A tryptophan sits at the heart of this site on a putative amidophosphoribosyltransferase from Lewinellaceae, among short strands that mix hydrophobic and acidic side chains. The binder is a nanobody.

Target sequence: MEVKIACPKCDWEPDGHKHWICDNCSTVFDTFETTGICPSCKKQFKDTECISCTKLSPHLDWYRNLDDWLMEQLAKIRERILADTE

Starting nanobody: QWQLVESGGGLVQAGGSLRLSCTASGFTFSLVNMGWYRQTAGNEREWVALIDSDGSTDYADSVKGRFTISRDNAKNTVYLQMNSLKPEDTAVYYCTAYRPSDGSTRPIYWGQGTPVTVSS

Folding the sequences together gives this model.
């Protein structure tokens, strides 16, 4: 299972391009490459506006399957450690 | 659909002037921030100037005192007056727009670009 990044409201998927601007320092960046952090001034943003539908959503809500993916990664790490130490 | 159309680029001698215009549609112009970026071949786009929805301006150090950004909300148009042009100002100039934000990342919208060449 992979984490999918898509607009929570219209399912538009980010294309890897720098579409977003930091309101503190005017840096243009891909907010999904940096998990909502301006790469220049390090300001953390909580919400992200969709370029397609223009609606604002919590940045975290864009990451689909994140909880399931995290549980899967933890299960793989646990399996690897137990196999090596037991 | 947000649309930004630049005009006014061209060839000019060093020390000369150009005025760039950008006409916007598809949004409430008076409520957004407008700006200009420029790009030379092989490089990333460089910020040049910003005018916010309240009319406050800011400029990159390399253009301060030479360039002036202004807006005419009645015409949905932003301008960049470029004076005392240098060969280093040669670039494709892009008009930009974005909503003001408080704690949110907003998309930035781009025009098609207008080329400016400053000959020595």
């Amino acid at each position: 299972m992979e984490v999918k990044i898509a607009c929570p409201k219209c399912d538009w998927e980010p294309d890897g391009h720098k579409h977003w601007i930091c309101d503190n320092c005017s840096t243009v960046f891909d907010t999904f490459e940096t998990t909502g952090i301006c790469p220049s001034c390090k300001k953390q943003f909580k919400d992200t506006e969709c370029i397609s539908c223009t609606k604002l959503s919590p940045h975290l809500d864009w990451y689909r399957n994140l909880d399931d993916w995290l549980m899967e990664q933890l299960a793989k790490i646990r399996e690897r450690i137990l196999a090596d130490t037991e | 659909q947000w649309q930004l159309v630049e005009s006014g680029g061209g060839l000019v001698q060093a020390g000369g002037s150009l005025r760039l215009s950008c006409t916007a549609s598809g949004f409430t112009f008076s409520l957004v921030n407008m700006g200009w970026y420029r790009q030379t071949a092989g490089n990333e786009r460089e910020w040049v100037a910003l005018i916010d929805s309240d009319g406050s301006t800011d400029y990159a150090d390399s253009v301060k005192g030479r360039f002036t950004i202004s807006r005419d909300n009645a015409k949905n148009t932003v301008y960049l007056q470029m004076n005392s042009l240098k060969p280093e100002d040669t670039a494709v100039y892009y008009c930009t727009a974005y909503r003001p934000s408080d704690g949110s990342t907003r998309p930035i919208y781009w025009g098609q670009g207008t080329p400016v060449t400053v000959s020595s």

All structures and outcomes here come from computation, not experiment. Numbering is sequential along each chain, not by an antibody scheme.

The nanobody's CDR3 lies over that tryptophan, W20, and pairs its backbone with target H19, I21, K46, D47 and E49. Each step edits the template, meaning the best design so far.

## Step 1: R106Y

R106Y makes the nanobody less likely to bind, by the model. Tyrosine keeps this CDR3 position's backbone bond to target I21 and reaches L56, but cannot form arginine's salt bridge with E49. The charge pair appears to be worth more than the added packing.

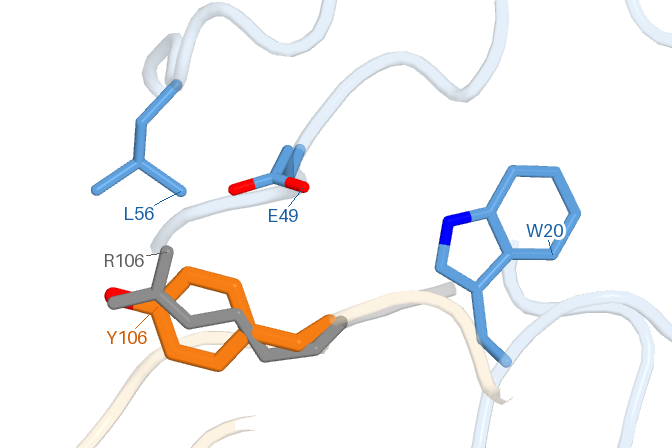
R106Y is shown with the old side chain gray, the new one orange, and target W20, E49 and L56 blue. The close-ups each come from a single predicted structure, whose polar contacts are dashed; the description keeps to bonds found in a majority of the models.

## Step 2: D102N + Y109L

With D102N + Y109L, predicted binding is far less likely. Both CDR3 residues only graze the target in the template, D102 at D23 and Y109 at E49, I51 and T54. The variant cannot be placed reliably, and such light contacts do not explain why.

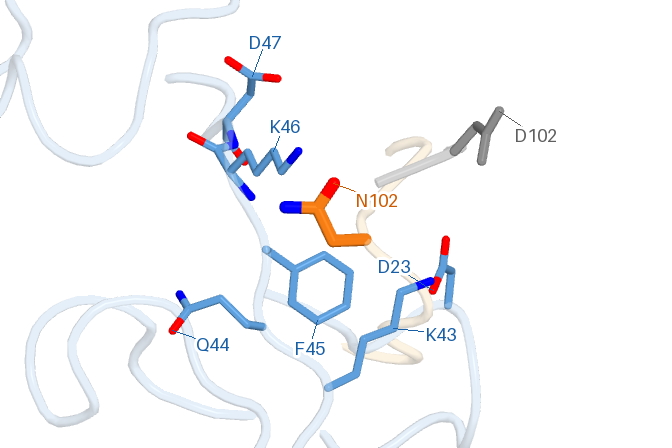
D102N is laid onto the template's pose, near target D23, K43 and K46.

## Step 3: M34I + I108V

The model finds M34I + I108V less likely to bind. CDR1 residue 34 makes no lasting target contact in either form, while V108 in CDR3 retains the backbone bond to target H19 and the packing against I21 and V28. The contacts do not reveal which edit is responsible.

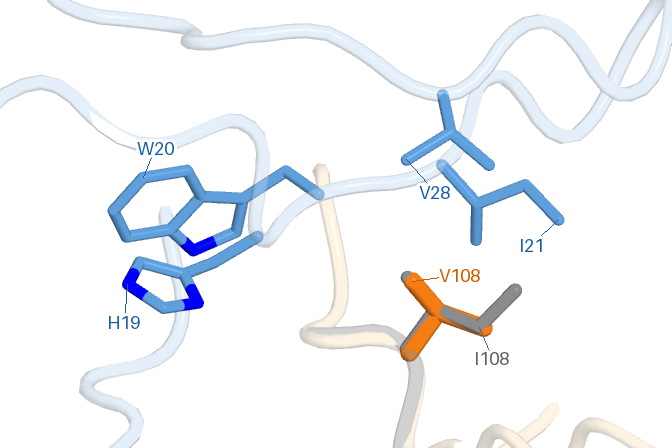
I108V faces target H19, I21 and V28.

## Step 4: T105Q

T105Q lowers the modelled likelihood of binding. This CDR3 threonine nestles among target W20, F29, T31 and F45. Glutamine keeps the backbone pairing, but loses the F29 contact and the side-chain hydrogen bonds to target T48 and the D47 backbone. It is probably too long for the pocket.

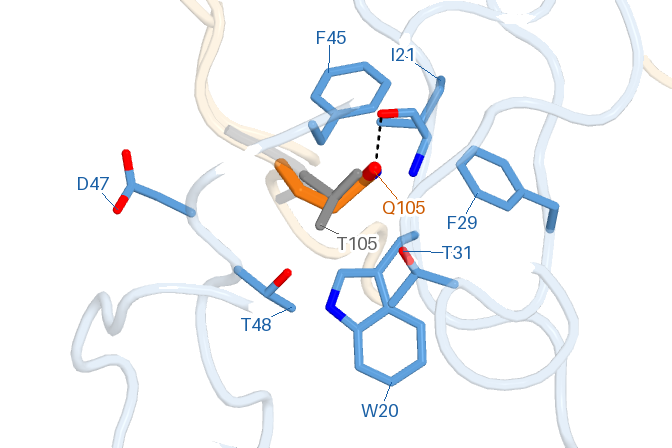
T105Q sits among target W20, F29, T31 and F45.

## Step 5: I108Y

I108Y is far less likely to bind, by the model, and yields no dependable pose. Isoleucine rests against target I21 and V28 with its backbone held to H19, which may leave no room for an aromatic ring.

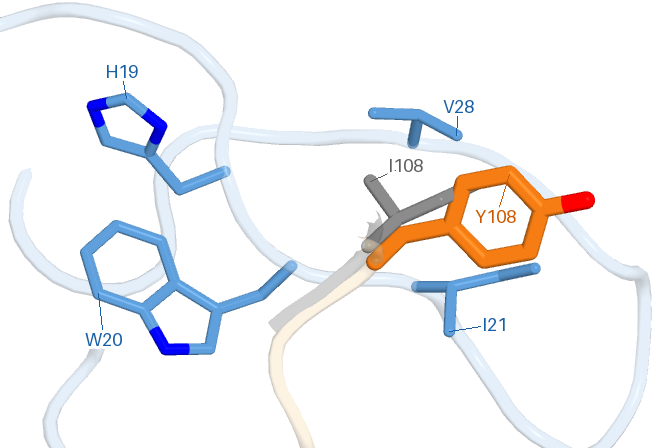
I108Y is shown with target H19, W20, I21 and V28.

## Step 6: Y98N + I108V

Y98N + I108V leaves binding less likely in the prediction. CDR3 residue 98 still touches target I21, and V108 keeps isoleucine's partners. Two smaller side chains may cover I21 less well, but their effects cannot be separated.

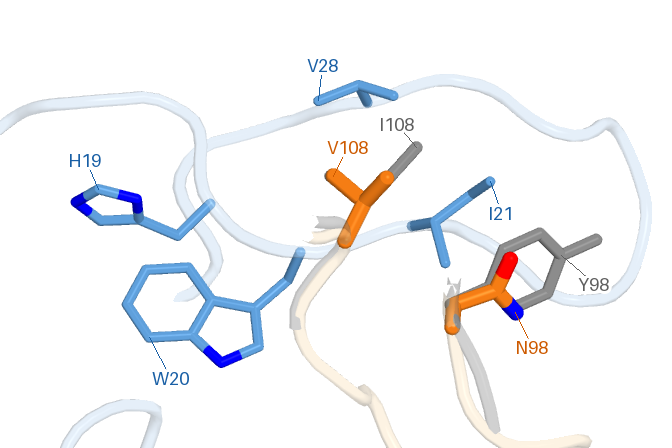
Y98N and I108V appear beside target I21 and V28.

## Step 7: G103D + T105V

G103D + T105V is more likely to bind, by the model, and becomes the template. Valine, shaped like threonine, gives up the hydroxyl's hydrogen bonds but fills the same largely aromatic pocket and also packs against target T48. Nearby in CDR3, D103 adds a backbone bond to target D47 and leans on K46.

Binder D102 gains a hydrogen bond to target K43, while binder S101 loses its bond to D23. Either edit, or both, could account for the gain.

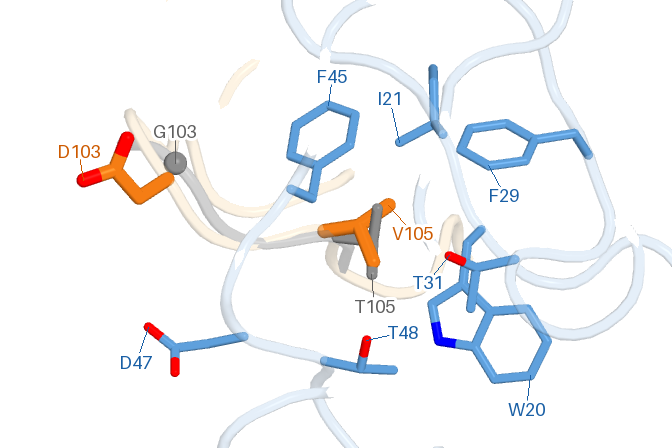
G103D and T105V are shown with target W20, F29, F45, D47 and T48.

## Step 8: P100D + R106T

The computed chance of binding falls with P100D + R106T. CDR3 residue 100 has no stable target contact before or after. T106 still touches target E49 but forms no salt bridge, echoing step 1, although removing proline might also loosen the loop.

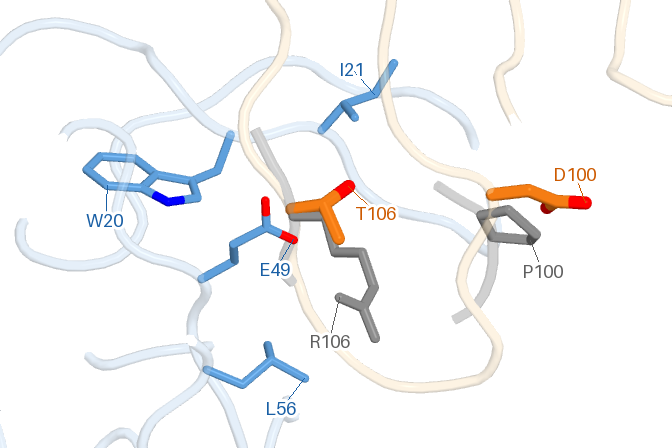
P100D and R106T are drawn with target I21, E49 and L56.

## Step 9: V105K

V105K makes binding far less likely, by the model, and no trustworthy complex emerges. Valine lies against target W20, F29 and F45, where a long, charged lysine would presumably be both crowded and costly to bury.

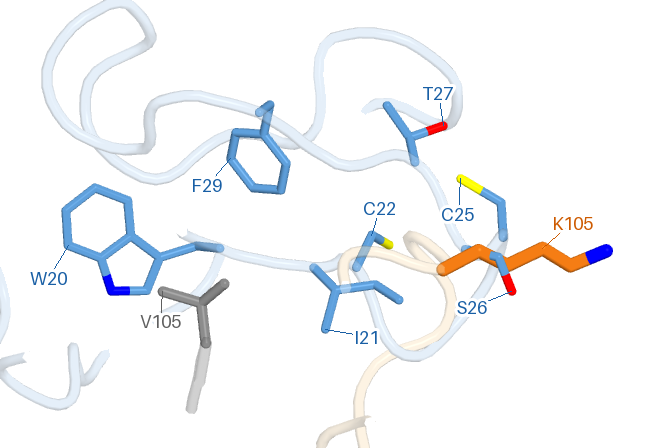
V105K is overlaid on the template's pose, near target W20, I21 and F29.

## Step 10: S101E

S101E is predicted to be less likely to bind. This CDR3 serine only brushes target D23 and K43, and glutamate brushes D23 alone. Repulsion between the two acids is a plausible cause.

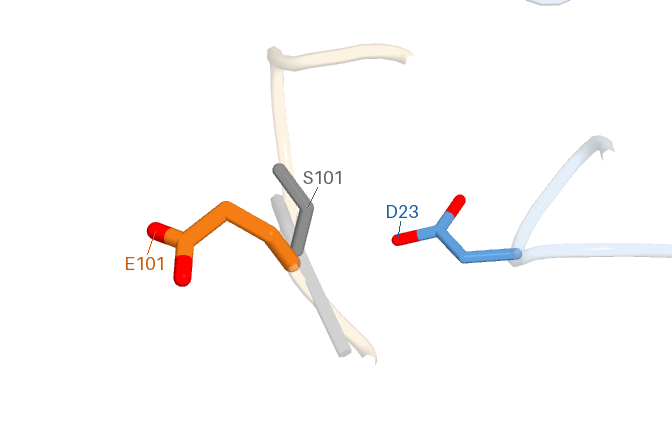
S101E lies near target D23.

## Step 11: I108S

With I108S, the model judges binding far less likely and settles on no reliable arrangement. Small, polar serine probably cannot replace isoleucine's hydrophobic contact with target I21 and V28. Together with step 5, this suggests that both size and polarity matter here.

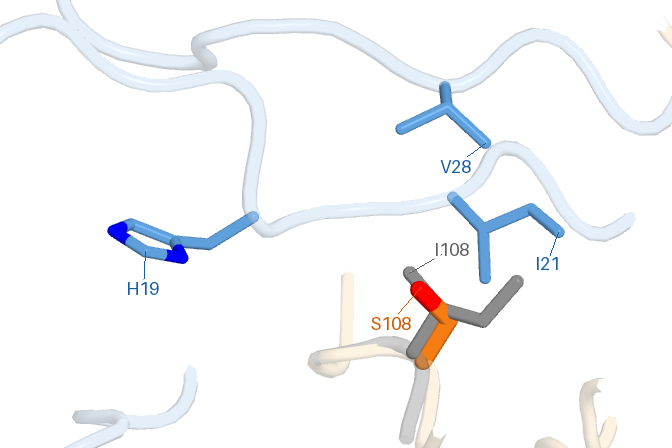
I108S is shown against target H19, I21 and V28.

## Step 12: S104Y

S104Y is far less likely to bind in the model. Tyrosine keeps this CDR3 serine's contacts with target D47 and L56 and adds E49, but binder D103 loses its backbone bond to target K46. The ring may push the loop out of alignment, so touching more of the target need not help.

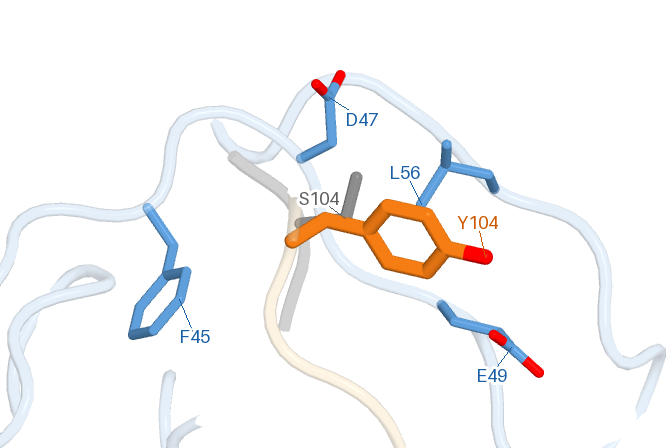
S104Y sits beside target D47, E49 and L56.

## Step 13: S56N + I108V

S56N + I108V raises the predicted likelihood of binding, and both edits join the template. CDR2 residue 56 has no persistent target contact either way, and V108 again preserves the contacts with target H19, I21 and V28. The contacts leave the gain unexplained. Since I108V fares worse with other partners on the earlier template, it cannot be credited alone.

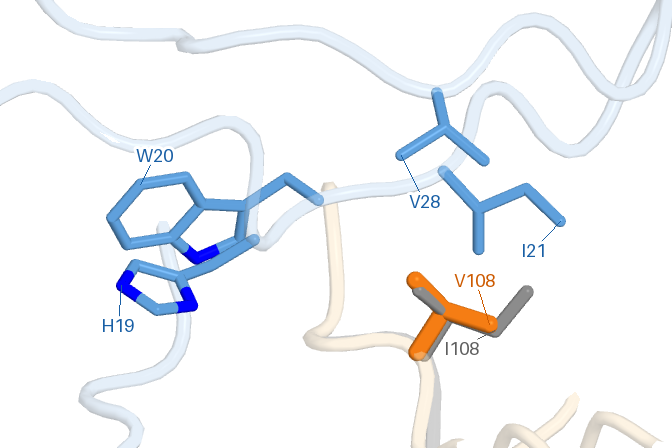
I108V appears with target H19, W20, I21 and V28.

## Step 14: Y98R + S101D

By the model, Y98R + S101D is far less likely to bind. R98 stays against target I21 and hydrogen-bonds to the C22 backbone, while the backbone of binder D101 bonds to target D23. These gains may be outweighed by placing a charge against hydrophobic I21, an acid beside D23, or both.

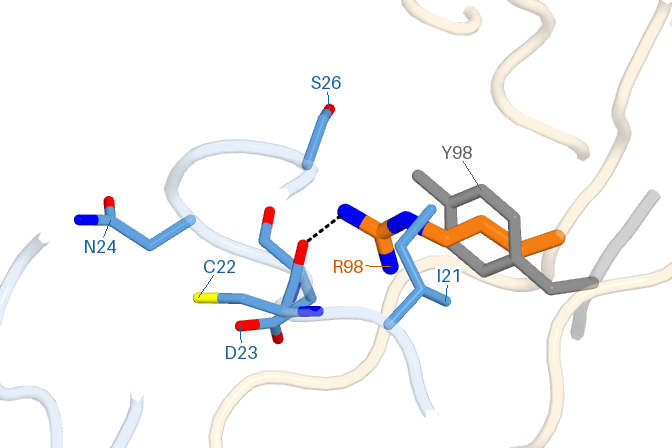
Y98R is shown with target I21, C22 and D23.

## Step 15: Y98H

Y98H is about as likely to bind as the template, by the model, so tyrosine stays. Histidine also rests on target I21, suggesting that either flat ring can serve.

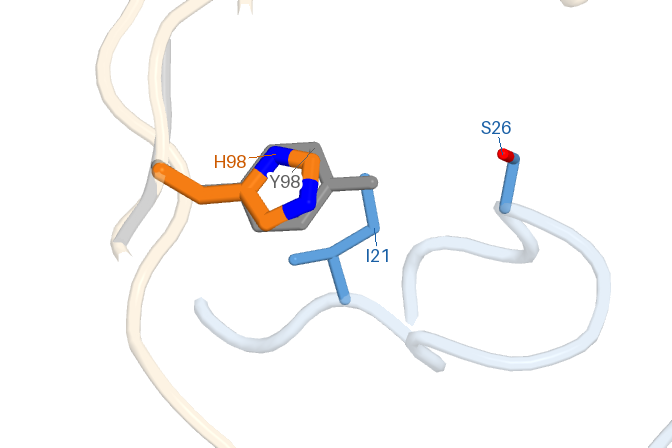
Y98H lies near target I21 and S26.

## Step 16: S104L + R106M

Predicted binding becomes far less likely with S104L + R106M, and the pose is uncertain. Leucine adds bulk where serine meets target D47 and L56, and methionine lacks the charge that pairs with E49. Steps 1 and 12 suggest that both could contribute.

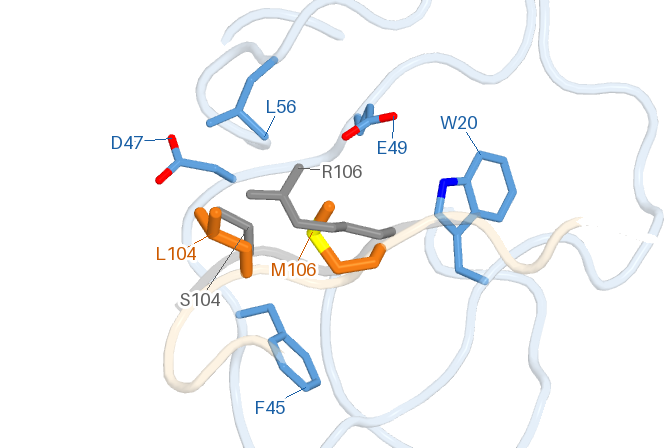
S104L and R106M are drawn with target D47, E49 and L56.

## Step 17: P107V

P107V is more likely to bind, according to the model, and is kept. Valine retains this CDR3 proline's packing against target W20, E49 and I51. Unlike proline, it has a backbone NH to donate, and a new backbone hydrogen bond to E49 probably explains the gain. Binder R106 also reaches target L56, while binder D103 stops packing against K46.

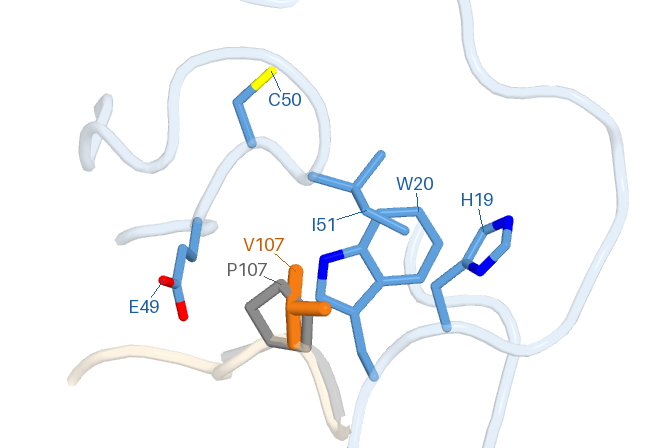
P107V sits among target W20, E49 and I51.

## The resulting design

The best design carries S56N + G103D + T105V + P107V + I108V. By the model, it is far more likely to bind than the starting nanobody, and its interface is predicted with confidence.

Final sequence: QWQLVESGGGLVQAGGSLRLSCTASGFTFSLVNMGWYRQTAGNEREWVALIDSDGNTDYADSVKGRFTISRDNAKNTVYLQMNSLKPEDTAVYYCTAYRPSDDSVRVVYWGQGTPVTVSS

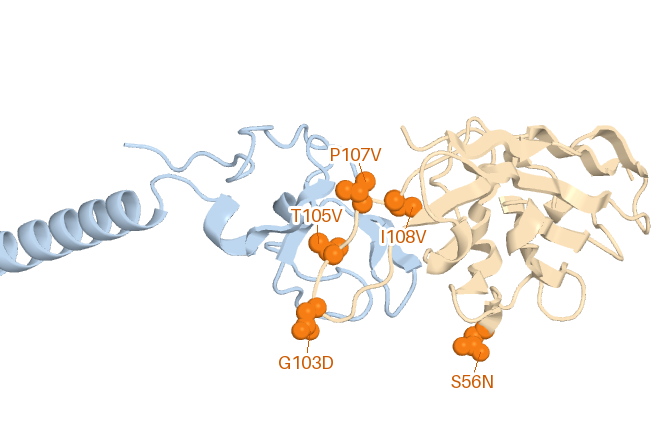
The whole complex shows the target in pale blue and the binder in pale orange, with side chains changed from the start as orange spheres.

The predictions favor a CDR3 whose residues 103 to 108 bond through their backbone to two target segments, H19 to I21 and K46 to E49. Along this stretch they prefer a small serine at 104, a compact valine at 105 in the aromatic pocket, arginine at 106 to pair with target E49, and valine over proline at 107. Position 108 suits isoleucine or valine against target I21 and V28, and position 98 a flat ring over I21.

Other contacts are present but untested: binder Y37 and W110 cover target V28, binder W47 meets S26, and binder E44 and R99 pair with target K18 and E49, respectively. The predictions argue against bulk at binder position 104, long polar side chains at 105, loss of positive charge at 106, tyrosine or serine at 108, and an acid at 101 beside target D23.